Engineer: The target is a bacterial cupin type-2 domain-containing protein: MDRPPADTARRYSIADFEQIAGVPCPCGMARRAFQDVPEFPATVHVTSITADAKLHYHKRLTETYYFLECAEGARMQLDDEILPVKPGLCIMIPPGVRHRAIGEMKVLIVALPKFDPSDEWLD

The starting design is a 67-residue minibinder: NENRKIAKLFVKLAKKIYEKRKKELSKKKRKKAEKLIKELEEYAEDPDVQTDNIGNDYIYPLIEAMQ

Backbone model:
């Protein structure tokens, strides 16, 4: 039996975020996994967010936030609501919902479909 | 240096966003976006570049200019 190409023969993919180089995004520094796994429809991110985020939305992406670490007073703005956040909170943000992080936090983000940095809109 | 490496990654991000939107932009919006990208490219070559505010000073204005 011929083997498929090397990376497609494996039944699973592993990302160690400690070994993934961070890259800047508009509101912080992101470590992104599985962008190059075509059969997976999403990307998984661990992102460190600073206090300088702007309110924005996506036209195609759904982003699901799972909060890993939150500085004192950290909040999420979602449309007209400002909500306190804490580790363990999970927020699913569909397209069209305006959002931003307020304060410092570390978040796991699942982007569906795969992340596209150009899908960011301010109004 | 570390700041310069990060600033160059911001240039790469800015160009990626622009190239994905370029064809749908008016000539005026393309000119404004290209000016911002050129300014960021020049800043990234500054040996004293500081990266803390590049998102707010270049990336968000770029996104805004293209809307």
């Amino acid at each position: 039996m011929d083997r498929p190409p090397a990376d497609t023969a494996r039944r699973y993919s592993i990302a160690d975020f400690e070994q993934i180089a961070g890259v800047p995004c508009p509101c912080g520094m992101a470590r992104r996994a599985f962008q190059d796994v075509p059969e997976f429809p999403a990307t998984v991110h661990v992102t460190s967010i600073t206090a300088d985020a702007k309110l924005h939305y996506h036209k195609r992406l759904t982003e699901t936030y799972y909060f890993l670490e939150c500085a004192e007073g950290a909040r999420m703005q979602l449309d007209d609501e400002i909500l306190p956040v804490k580790p363990g909170l999970c927020i699913m943000i569909p397209p069209g919902v305006r959002h931003r992080a307020i304060g410092e936090m570390k978040v796991l983000i699942v982007a569906l479909p795969k992340f596209d940095p150009s899908d960011e809109w301010l109004d | 240096n570390e700041n310069r490496k990060i600033a160059k990654l911001f240039v790469k991000l800015a160009k990626k966003i622009y190239e994905k939107r370029k064809k749908e932009l008016s000539k005026k919006k393309r000119k404004k976006a290209e000016k911002l990208i050129k300014e960021l490219e020049e800043y990234a070559e500054d040996p004293d570049v500081q990266t803390d505010n590049i998102g707010n000073d270049y990336i968000y204005p770029l996104i805004e200019a293209m809307q």

Where do they meet?

Analyst: The site spans target P24 and C25 in strands, plus loop residues P26, C27, D52 to K54, D116 to S118 and E120 to D123. All structures and binding effects here are a model's predictions, not measurements.

On the binder's helix 1, L9 and F10 rest on target P24, L13, K16 and I17 cover target P117, and K20 and R21 reach target D116, S118 and W121. On helix 3, I59, Y60 and I63 lie across target P26, K54, E120 and L122. The binder's terminal Q67 meets target W121 and L122.

Engineer: Each round mutates the running best, initially the starting design. Would F10Y/N53S be a stronger or a weaker candidate?

Analyst: Much weaker, it seems, with no reliable pose predicted. F10 sits against target P24, while N53 on helix 3 has no steady partner. Tyrosine's hydroxyl may suit that nonpolar contact poorly, but either mutation could be responsible.

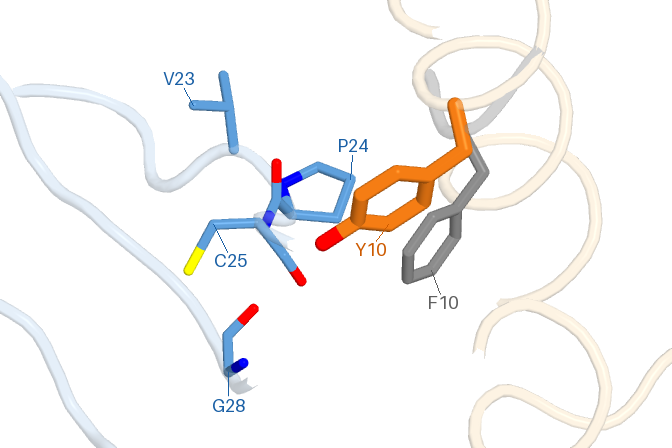
F10Y laid onto the earlier pose near target P24 and C25, with the old side chain gray, the new one orange and target residues blue. These views use one predicted model apiece and draw its polar contacts as dashes; the text goes by what most predictions agree on, which may be fewer bonds.

Engineer: Does L9E/R21N hurt binding?

Analyst: Yes, it is predicted to hurt. E9 still contacts target P24. But R21 hydrogen-bonds to the target's S118 backbone and leans on W121, and the shorter asparagine only grazes them, which may explain the decline. Binder Q67 also loses its packing on target L122 while gaining a hydrogen bond to the E120 backbone.

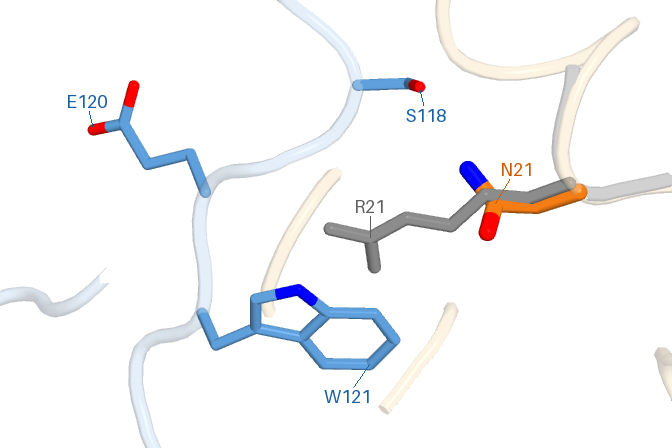
R21N beside target S118, E120 and W121.

Engineer: Suppose someone swapped in N56R/Y60F. Would that be an upgrade?

Analyst: No, a predicted downgrade. On helix 3, N56 brushes target D52 and K54, and arginine merely brushes P26 instead. F60 keeps the ring's packing and adds target A53, but without a hydroxyl it loses the hydrogen bond to the K54 backbone, a plausible cost. Binder L13 also slips off target P117.

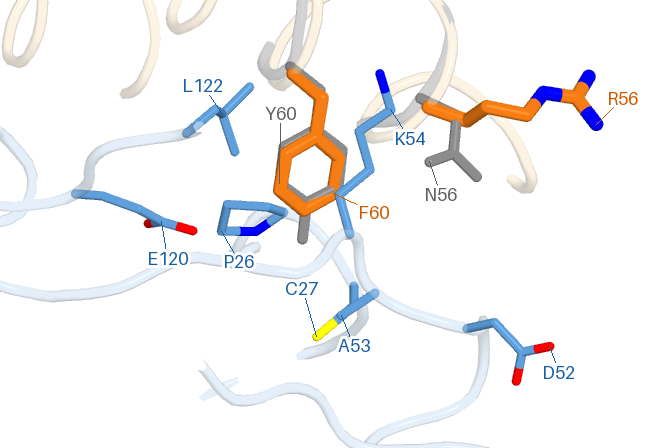
N56R/Y60F among target P26, D52, A53, K54 and L122.

Engineer: Is L13V/Q67F deleterious to binding?

Analyst: Yes, severely so in the prediction, which finds no dependable pose. Valine may be too short to replace L13 against target P117. Phenylalanine removes the amide from Q67, which packs on target W121 and L122 and hydrogen-bonds to the latter's backbone. Their effects can't be separated.

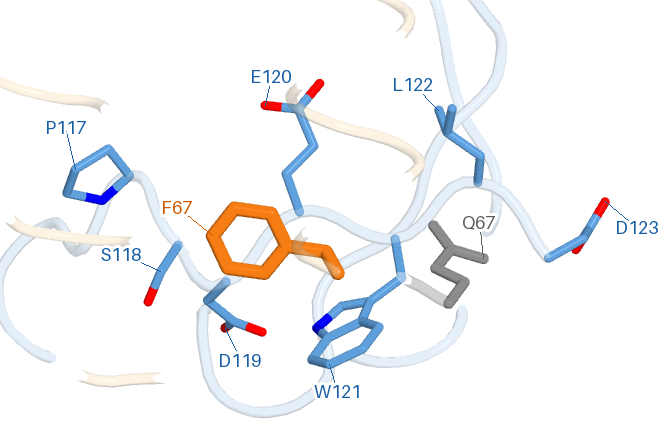
Q67F laid onto the earlier pose near target W121 and L122.

Engineer: Would K16F/R21S make a stronger or a weaker candidate?

Analyst: Far weaker, by prediction, and its placement is uncertain. A rigid ring replaces the flexible K16 beside target P117, and serine probably cannot span R21's distance to target S118 and W121. Both variants that shorten position 21 have lost ground, though each has a second mutation.

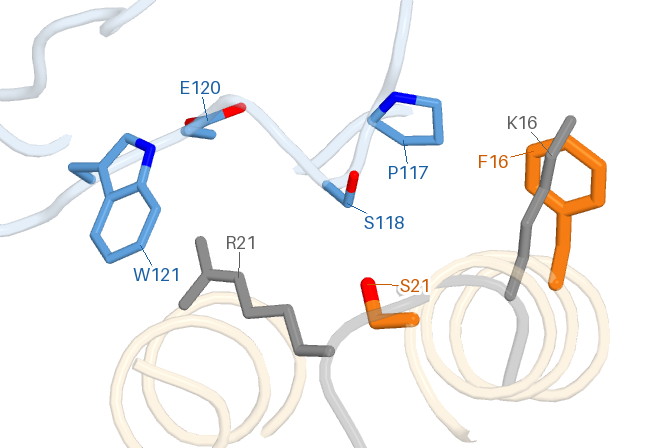
K16F/R21S near target P117, S118 and W121.

Engineer: Does L9E/K16R hurt binding?

Analyst: No, it is predicted to help, and becomes the running best. E9 keeps contact with target P24 and R16 with target P117, presumably through the carbon parts of their side chains. Binder I6 now joins in on P24. Since E9 is acceptable here, R21N looks the likelier culprit in the second round.

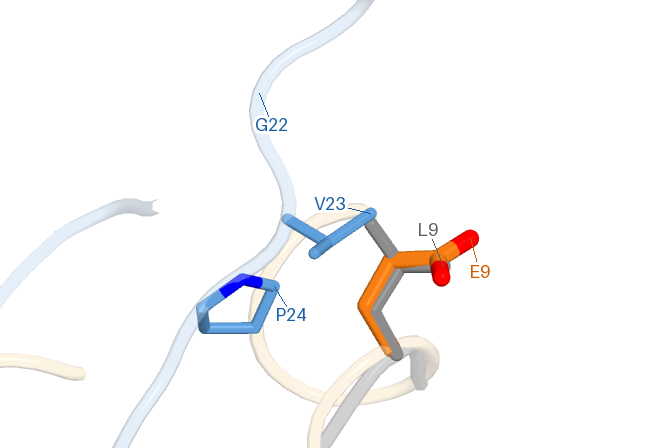
L9E beside target V23 and P24.

Engineer: Would adding N56H/E64Q be an upgrade?

Analyst: Yes, a predicted upgrade, and both mutations carry forward into the running best. N56 has no steady contact, whereas histidine hydrogen-bonds to the target's D52 backbone. Further along helix 3, E64 only skims target L122, while Q64 settles against it. A neutral amide may sit more comfortably beside leucine and the acidic loop around it. Either gain could matter.

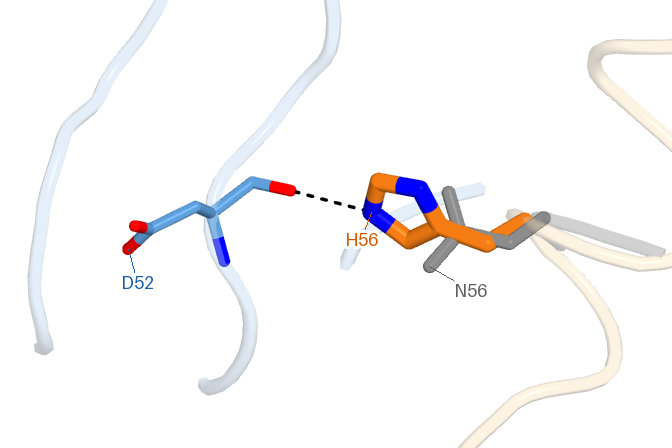
N56H beside target D52.

Engineer: Is I17V/H56Y deleterious?

Analyst: Yes, it is expected to be highly deleterious, and no convincing pose emerges. Valine trims a carbon from I17, which fits against target P117 and S118. Tyrosine is longer than histidine and lacks its ring nitrogens, so it may not reproduce the bond to target D52.

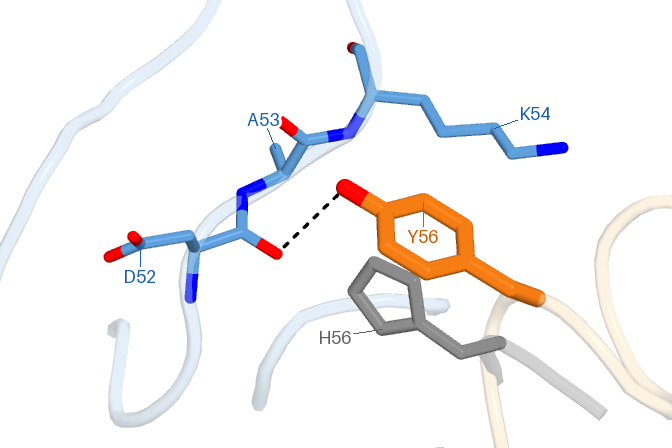
H56Y near target D52, A53 and K54.

Engineer: Would L13K/Q64E be stronger or weaker?

Analyst: Much weaker, it seems. L13's nonpolar contact with target P117 gives way to a lysine close to target R32, where the two positive charges probably repel. Restoring E64 loosens the contact with target L122 again. Binder F10 picks up target C25, evidently without compensating.

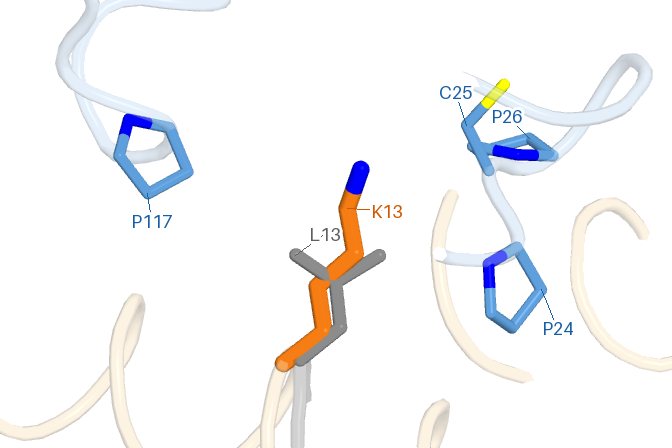
L13K near target P24, P26 and P117.

Engineer: Does E9N/L13F hurt binding?

Analyst: Yes, badly, according to the model, which cannot place the binder confidently. Asparagine shortens the side chain on target P24, and phenylalanine puts a broad ring where leucine meets target P117. Position 13 may need leucine's shape as well as its hydrophobicity, though E9N could contribute.

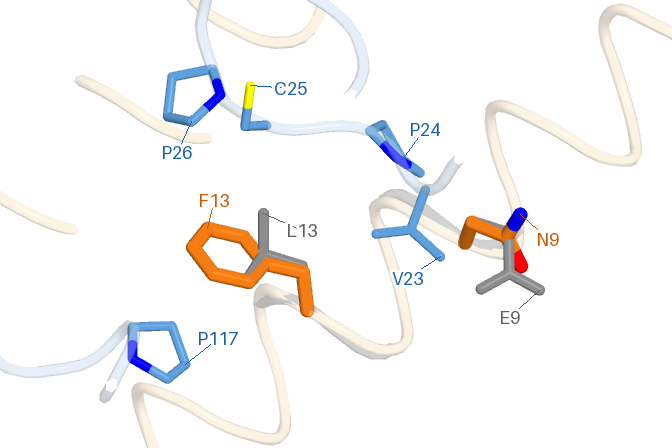
E9N/L13F laid onto the earlier pose near target P24 and P117.

Engineer: Suppose we take H56E/I63K. Is that an upgrade?

Analyst: No, a computed downgrade. E56 forms a salt bridge with target K54 and K63 forms one with target E120, while binder F10 gains target C25 and P26. But histidine's bond to the target's D52 backbone goes, as does isoleucine's packing on L122. Exposed charge pairs, competing with water, may not repay those losses.

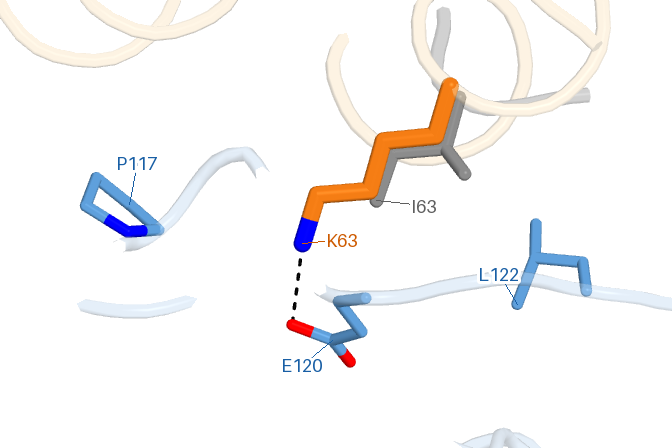
I63K near target E120 and L122.

Engineer: Is L13A/H56T deleterious?

Analyst: Yes, predicted to be deleterious. Both replacements are smaller, and neither keeps a steady contact: position 13 lets go of target P117, and position 56 of target D52. Binder R16 also leaves P117, although F10 gains target C25. The short side chains probably just can't reach.

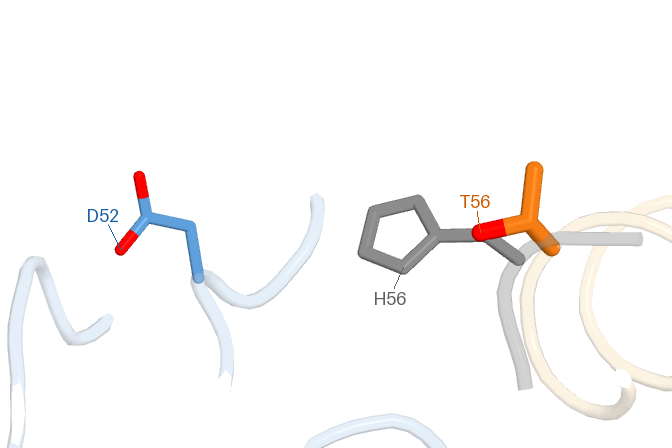
H56T beside target D52.

Engineer: Would R16W/I63K be a stronger or a weaker candidate?

Analyst: Weaker, it seems. Tryptophan keeps target P117 and adds F115, and binder F10 gains target C25, but binder K20 loses its salt bridge to target D116. K63 again trades packing on target L122 for a salt bridge to E120. Two declines sharing that trade suggest position 63 is better left hydrophobic, without proving it.

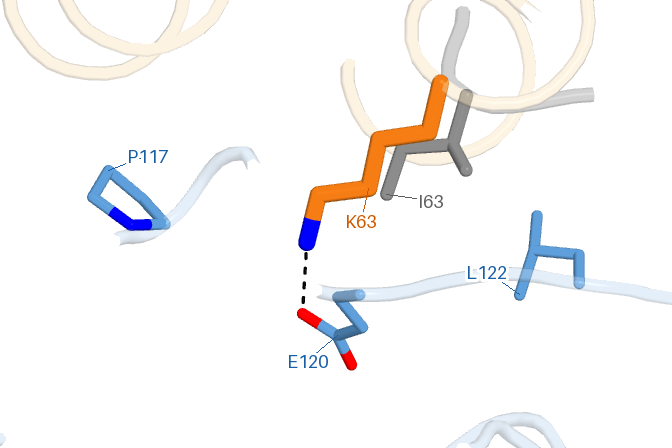
I63K beside target P117, E120 and L122.

Engineer: Does E9D/R16E hurt binding?

Analyst: No, the prediction is that it helps, making this the running best. D9 still lies on target P24 and E16 on target P117, so the contacts don't explain the gain. Position 16 evidently needs no positive charge, since lysine, arginine and glutamate all rest against that proline.

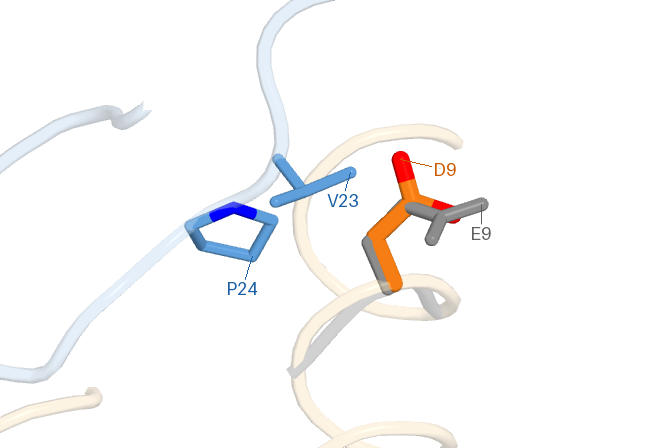
E9D beside target V23 and P24.

Engineer: Would swapping in I17L/R21K be an upgrade?

Analyst: No, a downgrade in the model. Leucine keeps target P117 but loses S118. Lysine hydrogen-bonds to the target's S118 backbone but gives up arginine's packing on W121. Binder L13 and E16 also come off P117 as K20 moves onto it. Even these conservative mutations may disturb how helix 1 sits.

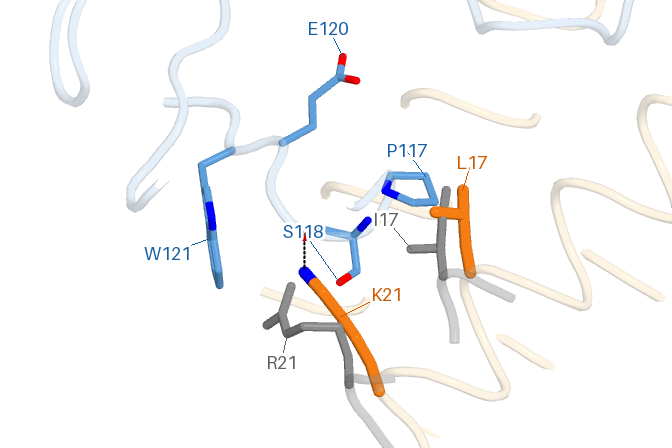
I17L/R21K near target P117, S118 and W121.

Engineer: Is D9Q/I17E deleterious?

Analyst: Yes, strongly, as modelled, leaving no trustworthy pose. Glutamine lengthens and neutralizes the side chain on target P24. Glutamate puts a charge where isoleucine packs on target P117 and S118, close to acidic D116 in the sequence. Since position 9 accepts varied residues, I17E is the likelier cause.

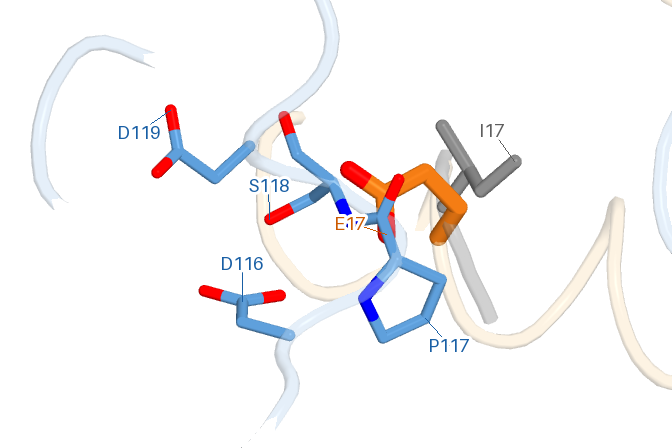
I17E laid onto the earlier pose near target D116, P117 and S118.

Engineer: Would I59V/Q67M be stronger or weaker?

Analyst: Weaker, it seems. V59 still touches target P26, with a smaller side chain. M67 keeps the packing on target W121 and L122 but loses glutamine's hydrogen bond to the L122 backbone. That bond may matter, as may the carbon lost at position 59.

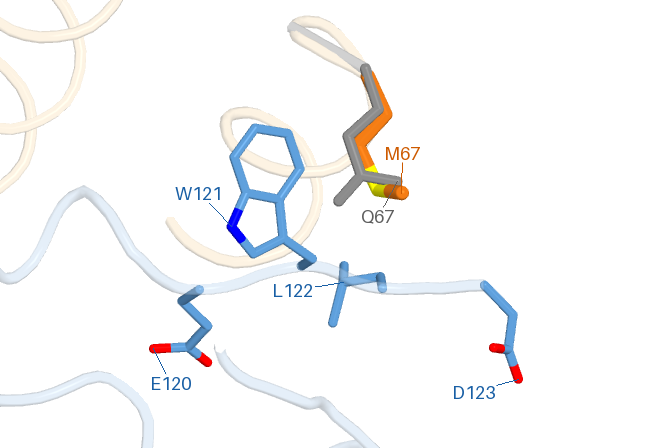
Q67M beside target W121 and L122.

Engineer: Does I17Q/H56W hurt binding?

Analyst: Yes, the predicted harm is large, and the complex has no clear pose. Glutamine brings a polar group to I17's contact with target P117 and S118. Tryptophan may be too bulky to repeat histidine's bond to the target's D52 backbone.

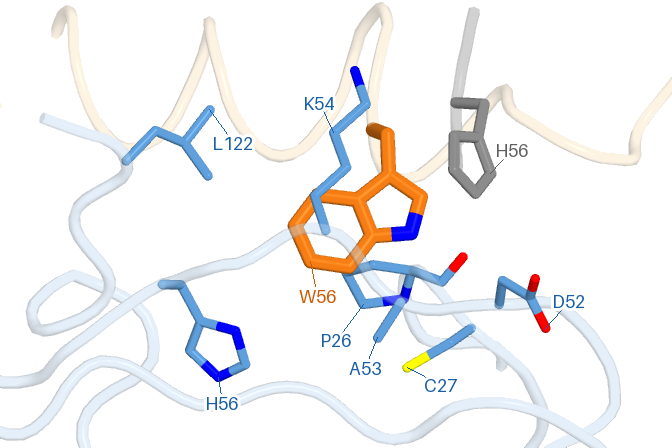
H56W near target D52, A53 and K54.

Engineer: Which design comes out best overall?

Analyst: The one carrying L9D/K16E/N56H/E64Q relative to the start. It is predicted to bind far better, with a confidently modelled interface. Its sequence is: NENRKIAKDFVKLAKEIYEKRKKELSKKKRKKAEKLIKELEEYAEDPDVQTDNIGHDYIYPLIQAMQ

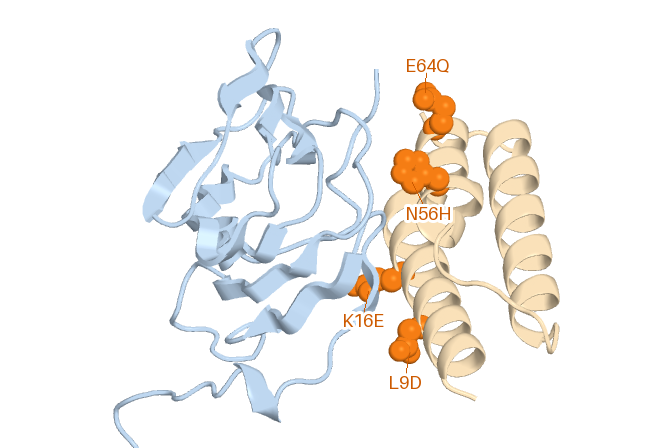
The final complex, with the target pale blue, the binder pale orange and side chains that differ from the start as orange spheres.

Engineer: So what does this target want from a binder?

Analyst: The predictions favor nonpolar side chains on its prolines: binder F10 on P24, L13 and I17 on P117, and I59 on P26, with I63 on target L122. Around these they favor hydrogen bonds to the target's backbone, from binder H56 to D52, Y60 to K54 and Q67 to L122. Binder K20 supplies a salt bridge to target D116, the long R21 reaches target W121, and neutral Q64 lies on target L122. Positions 9 and 16 are more permissive, with acidic residues in the best design.

They disfavor resizing or charging positions 13 and 17, shortening 21, replacing H56, and trading packing or backbone bonds for new salt bridges. Because the mutations come in pairs, each single-position preference remains an inference.